Client: My target is the phosphocarrier protein HPr from Bacillota: MITFQYTVKSHMGLHARPASDLSAMARTFSSTITVYSRQRSANVRRIVELMEINVGRNEILLFEIEGSDEQQAADELRRYCERRL

The starting design is a 92-residue minibinder: QILLQNMFIDLFLVTLHLLYPGYPNYDELSPKEKIEVIKKLPVEELKESAIEAGKLFFTDDPKLLKKFEEFVKKSPDIKEIAKEIAKIYENQ

How does it sit on HPr?

Consultant: Every structure and binding outcome here is computed rather than measured. On the binder's first helix, Met7 rests against HPr's Val48, Met51 and Glu52, Leu11 against its Ile47 and Met51, and Val14 against its Ala16 and Arg17. Binder Leu56 covers target Ile47, while binder Phe57 and Tyr89 meet target Val48. In a binder loop, Asp27 forms a salt bridge with target Arg17, and Glu28 lies against target Met12.

Client: For the first step, is Asp60Glu a stronger binder, a weaker one, or no change?

Consultant: A much weaker binder, as predicted. Binder Asp60 sits in a loop without steady target contact, and the glutamate variant cannot be placed reliably on HPr. The contacts don't explain why one extra methylene costs so much. The start remains our reference, the best design so far.

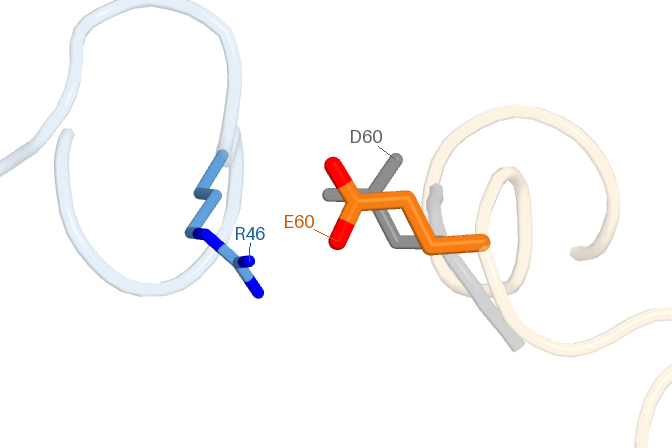
Asp60Glu laid onto the earlier pose near target Arg46, with the old side chain gray, the new one orange and target residues blue. In every panel, a dashed line is a polar contact in that particular model; the text follows the consensus of the predictions, so the two can differ.

Client: Following Phe57Ile, how does the binder compare with the reference?

Consultant: It is predicted to bind better and becomes the reference. Both side chains reach from the third helix to target Val48, but the smaller isoleucine may let the surfaces settle differently. Binder Phe8 now meets target Val48, binder His17 hydrogen-bonds to target Arg17, and binder Asp27 reaches target Met12, though binder Leu11 loses target Met51.

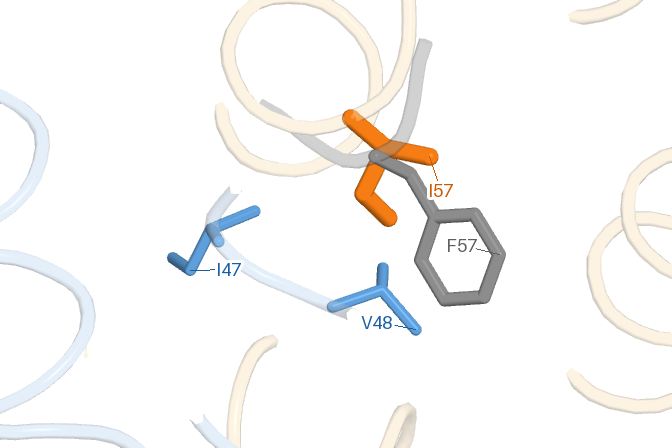
Phe57Ile beside target Ile47 and Val48.

Client: Would Leu11Trp strengthen the grip?

Consultant: No, the predicted grip is far weaker. Binder Leu11 nestles against target Ala16 and Ile47, and with tryptophan no dependable binding arrangement emerges. The indole is probably too bulky for that hydrophobic spot.

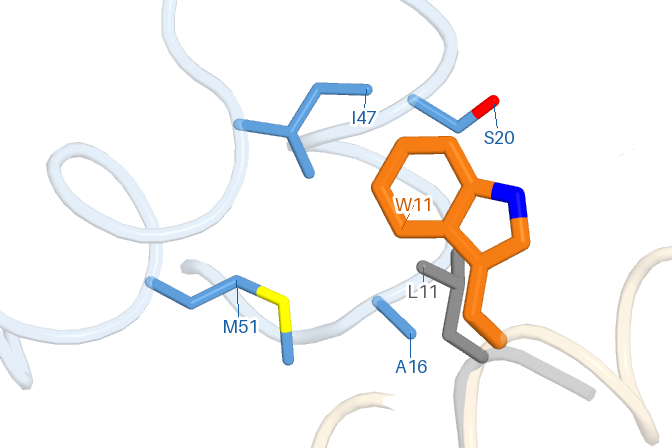
Leu11Trp among target Ala16, Ser20, Ile47 and Met51.

Client: Is binding better after His17Tyr with Asp60Glu, or not?

Consultant: It's far worse in the prediction, with the binder's placement uncertain. In this reference, binder His17 hydrogen-bonds to target Arg17 and binder Asp60 has a salt bridge to target Arg46. Either edit could disturb its pairing, so neither takes the blame alone.

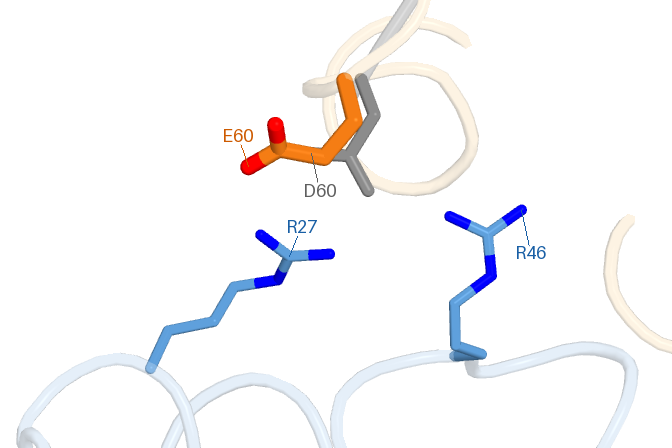
Asp60Glu laid onto the earlier pose near target Arg27 and Arg46.

Client: Would leaving Thr59Ile off the panel mean missing a better binder?

Consultant: Yes, it is expected to bind better and is carried forward. In its loop, binder Thr59 both touches and hydrogen-bonds to target Arg27; isoleucine keeps only the packing. It may suit the hydrocarbon stretch of arginine, though no new contact accounts for the gain.

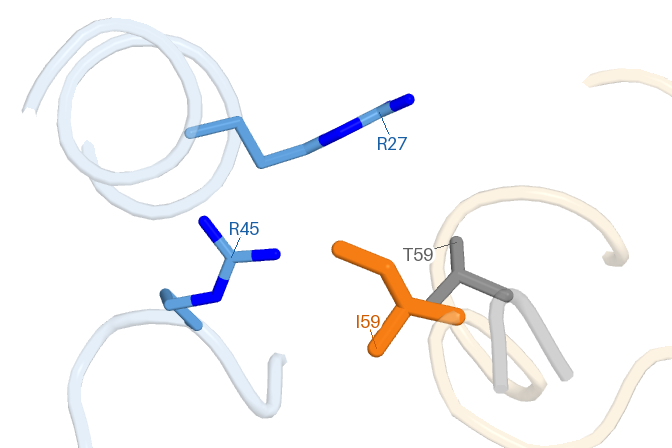
Thr59Ile beside target Arg27 and Arg45.

Client: Frankly, is Met7Phe bad news for binding?

Consultant: Yes, predicted binding suffers. Binder Met7 leans on target Met51, and the ring also reaches target Ala16 and Ile47. Meanwhile binder Leu11 loses target Ala16, suggesting that phenylalanine intrudes on its neighbor's space.

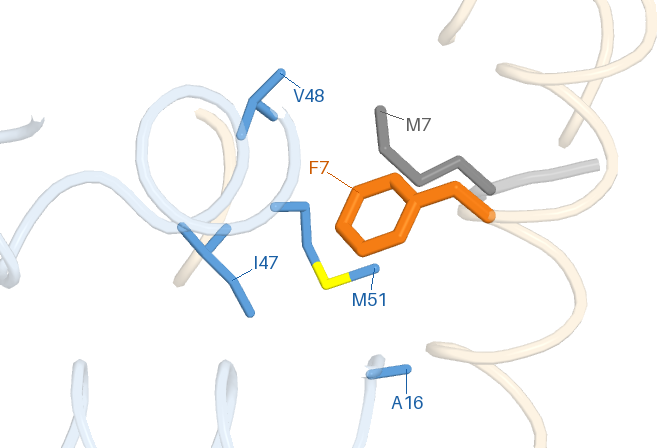
Met7Phe among target Ala16, Ile47, Val48 and Met51.

Client: Where does Glu28Gly with Ile57Val belong: stronger, weaker or no change?

Consultant: No real change is predicted, so the reference stays. Glycine gives up most of binder Glu28's contact with target Met12, while valine still covers target Val48. Both trims seem tolerable, unless their effects cancel.

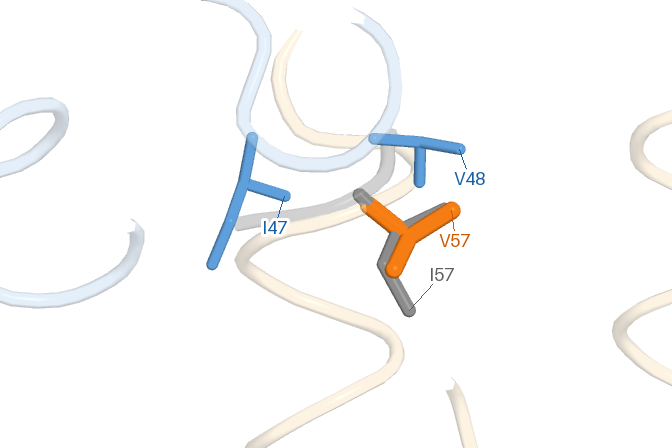
Ile57Val beside target Ile47 and Val48.

Client: How does Asn25Pro compare with the reference?

Consultant: It is modelled as binding worse. Binder Asn25 only grazes target Arg17, and proline makes no lasting contact, but its rigid backbone may reshape the loop. Binder His17 loses its hydrogen bond to target Arg17, and binder Asp27 lets go of target His15. New contacts from binder Leu4, Met7 and Tyr26 apparently don't compensate.

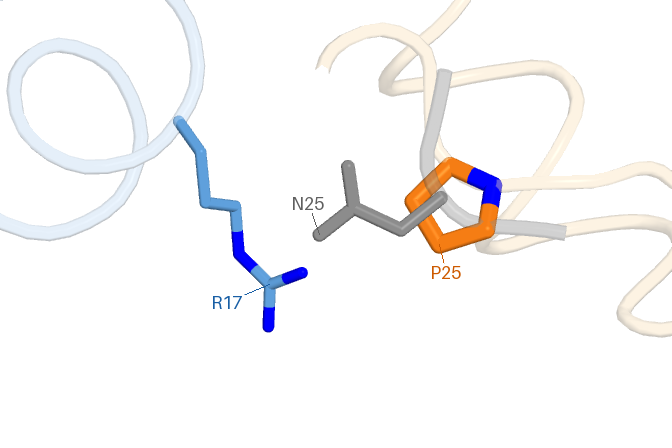
Asn25Pro near target Arg17.

Client: Would Asp10Leu with Leu56Tyr tighten the hold?

Consultant: No, the computed hold weakens greatly, leaving no trustworthy pose. Beforehand, binder Asp10 brushes target Ala16 and binder Leu56 sits against target Ile47. Tyrosine might crowd that patch, or losing the aspartate might matter; this step cannot separate them.

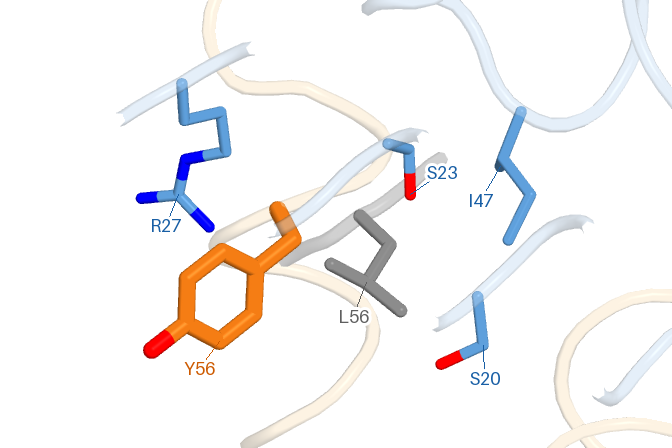
Leu56Tyr laid onto the earlier pose near target Ser20, Ser23, Arg27 and Ile47.

Client: Is binding better after Glu28Ser with Asp60Pro?

Consultant: No, it is predicted to be far worse, and the docking becomes uncertain. Binder Glu28 normally lies on target Met12, and binder Asp60 pairs with target Arg46. Proline cannot make that salt bridge and constrains the loop, making it a plausible culprit, but serine may contribute.

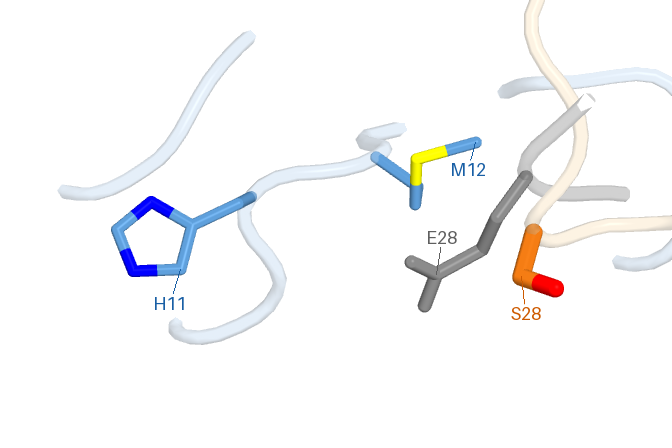
Edit Glu28Ser near target His11 and Met12.

Client: If I skip Asp10Ile with His17Trp, do I miss a better binder?

Consultant: No, predicted binding falls steeply, with no settled placement. Isoleucine removes a charge at the edge of target Ala16, and tryptophan puts a large ring where histidine bonds to target Arg17. Either could upset the first helix's fit.

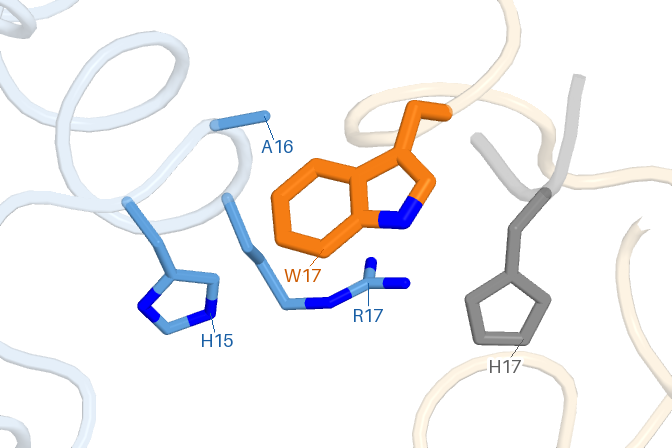
His17Trp laid onto the earlier pose near target His15, Ala16 and Arg17.

Client: Is Asp10Glu with Asp27Asn bad news?

Consultant: Yes, modelled binding suffers badly. Binder Glu10 only skims target Ala16, as aspartate does, and target Met51. Binder Asp27 touches HPr's Met12, hydrogen-bonds to its His15 and pairs with its Arg17; neutral asparagine keeps none of this. Binder His17 also loses its bond to that arginine. The missing charge is a likely cause, though it isn't isolated.

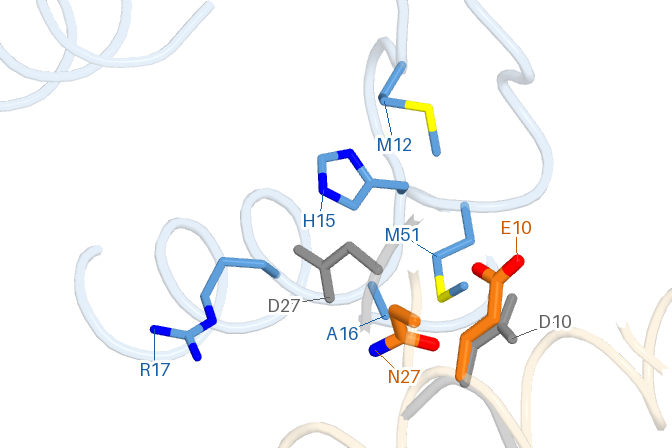
Asp27Asn and Asp10Glu with target Met12, His15, Ala16, Arg17 and Met51.

Client: Sort Leu18Lys with Asp60Glu: stronger, weaker or no change?

Consultant: Much stronger by prediction, and both edits enter the reference. On the first helix, binder Leu18 hardly reaches target Ser20, whereas lysine hydrogen-bonds to it and forms a salt bridge with target Asp21. Binder Glu60 retains the bridge to target Arg46, and binder Leu4 and Met7 pick up target Val48 and Glu52, respectively. Lysine's match to this polar patch plausibly drives the gain, since Asp60Glu fares badly in earlier steps, but Leu18Lys never appears alone.

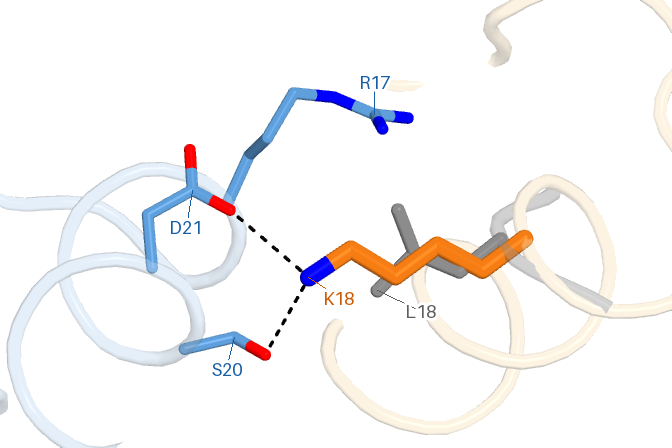
Leu18Lys beside target Arg17, Ser20 and Asp21.

Client: Following Leu46Lys, how does binding compare?

Consultant: It is computed to be worse than the reference. Neither residue at this third-helix position holds onto HPr, so the effect is presumably indirect, perhaps through the binder's own packing. Binder Tyr26 gains contacts with target His15 and Ala16, but binder His17, Lys18 and Asp27 lose polar links to target Arg17, Asp21 and His15, respectively.

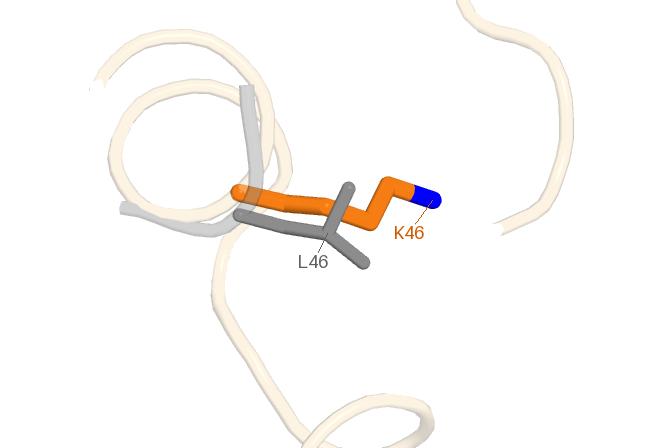
Leu46Lys, with no target residue close enough to draw.

Client: Would Leu4Phe with Val14Tyr strengthen the grip?

Consultant: No, it is expected to weaken sharply. Binder position 4 still meets target Val48, and position 14 adds target Ser20 to Ala16 and Arg17. However, binder Lys18 loses its hydrogen bond to that serine, and binder His17 its bond to the arginine. Tyrosine may crowd them out, although phenylalanine could also shift the helix.

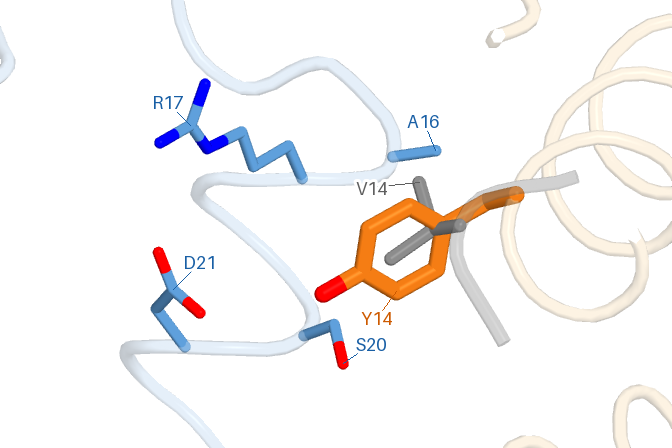
Val14Tyr among target Ala16, Arg17, Ser20 and Asp21.

Client: Is binding better after Ile59Thr, or not?

Consultant: Not better; the prediction is about unchanged, and isoleucine stays. Threonine keeps the packing against target Arg27 and restores the hydrogen bond. Isoleucine's earlier advantage may therefore depend on the surrounding design.

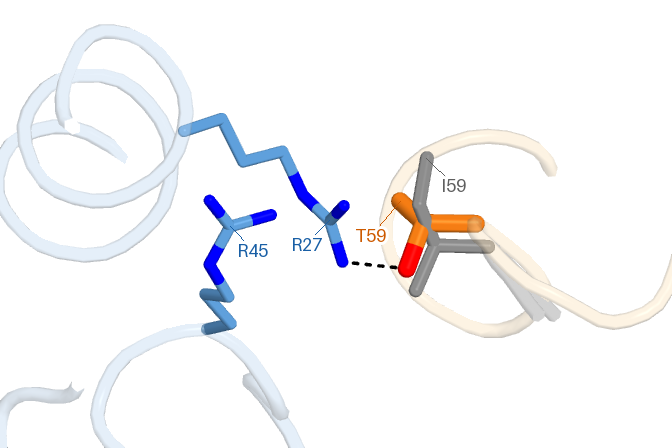
Ile59Thr beside target Arg27 and Arg45.

Client: Would dropping Pro31Met mean missing a better binder?

Consultant: No, it is predicted to bind about the same. Neither side chain at this second-helix position has a stable contact with HPr, which fits that result.

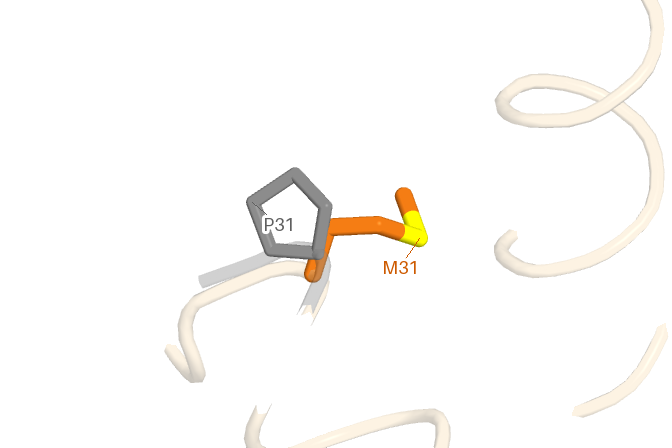
Pro31Met, with no target residue near enough to show.

Client: Is Met7Tyr bad news for binding?

Consultant: No, the prediction is neutral, so methionine stays. Both residues lie against target Met51 and Glu52. Unlike phenylalanine in an earlier reference, tyrosine doesn't settle onto target Ala16 and Ile47, perhaps because its hydroxyl prefers more polar surroundings.

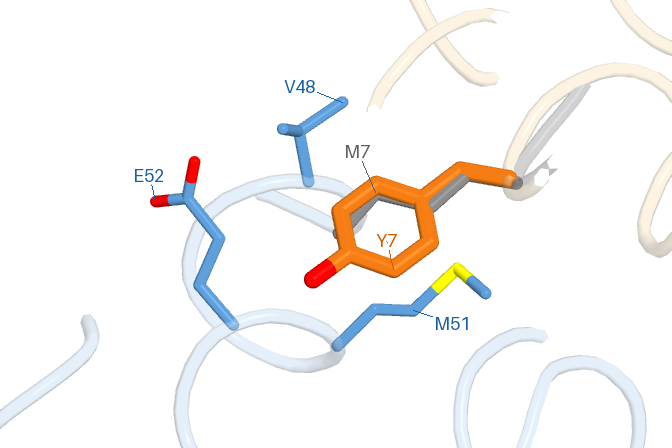
Met7Tyr beside target Val48, Met51 and Glu52.

Client: And Met7His: stronger, weaker or no change?

Consultant: Essentially no change in predicted binding. Histidine keeps methionine's contacts with target Met51 and Glu52, suggesting that a polar ring can serve here too. Binder Asp27 loses its hydrogen bond to target His15 without evident cost.

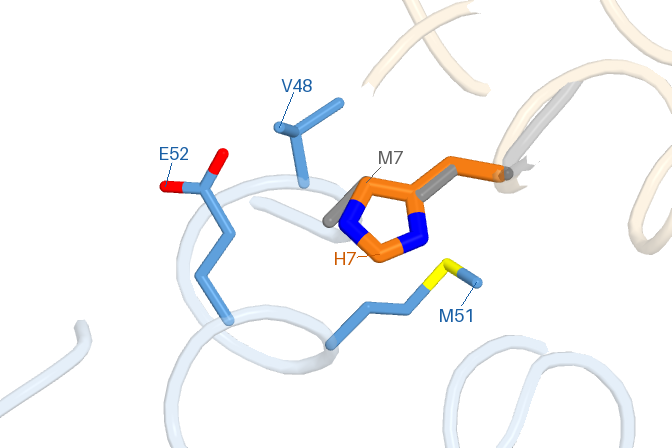
Met7His beside target Val48, Met51 and Glu52.

Client: Which design is best overall?

Consultant: The one carrying Leu18Lys, Phe57Ile, Thr59Ile and Asp60Glu. It is predicted to bind far better than the start, with a confidently modelled interface. Its sequence is: QILLQNMFIDLFLVTLHKLYPGYPNYDELSPKEKIEVIKKLPVEELKESAIEAGKLIFIEDPKLLKKFEEFVKKSPDIKEIAKEIAKIYENQ

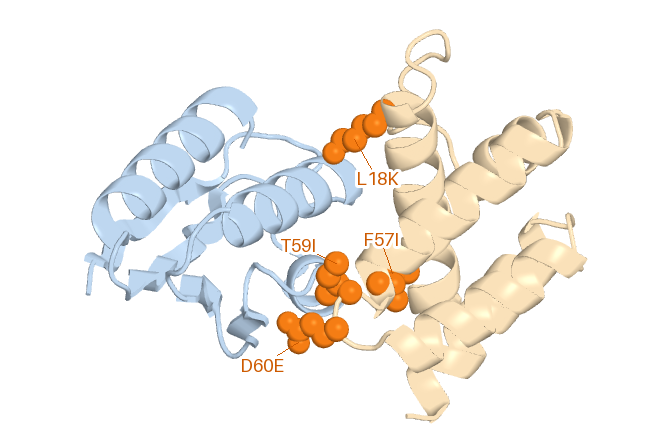
The final complex, with HPr pale blue, the binder pale orange and side chains that differ from the start as orange spheres.

Client: So what does HPr want from a binder?

Consultant: The predictions favor moderately sized aliphatic side chains, binder Leu11, Val14, Leu56 and Ile57, over the patch formed by target Ala16, Ile47, Val48 and Met51. Binder Leu4 and Tyr89 add cover on target Val48. Binder position 7 accepts methionine, tyrosine or histidine, and position 59 isoleucine or threonine.

Around that patch, they favor complementary polar partners: binder Asp27 and His17 for target Arg17, binder Lys18 for target Ser20 and Asp21, and an acid at binder position 60 for target Arg46, with glutamate faring well only alongside Lys18.

They disfavor tryptophan at binder position 11, phenylalanine at 7, proline at 25 and lysine at 46, even though the last two make no steady contact with HPr. Larger rings at 4, 14, 17 or 56, replacements for Asp10 or Asp27, and proline at 60 also call for caution, although that evidence comes only from paired edits.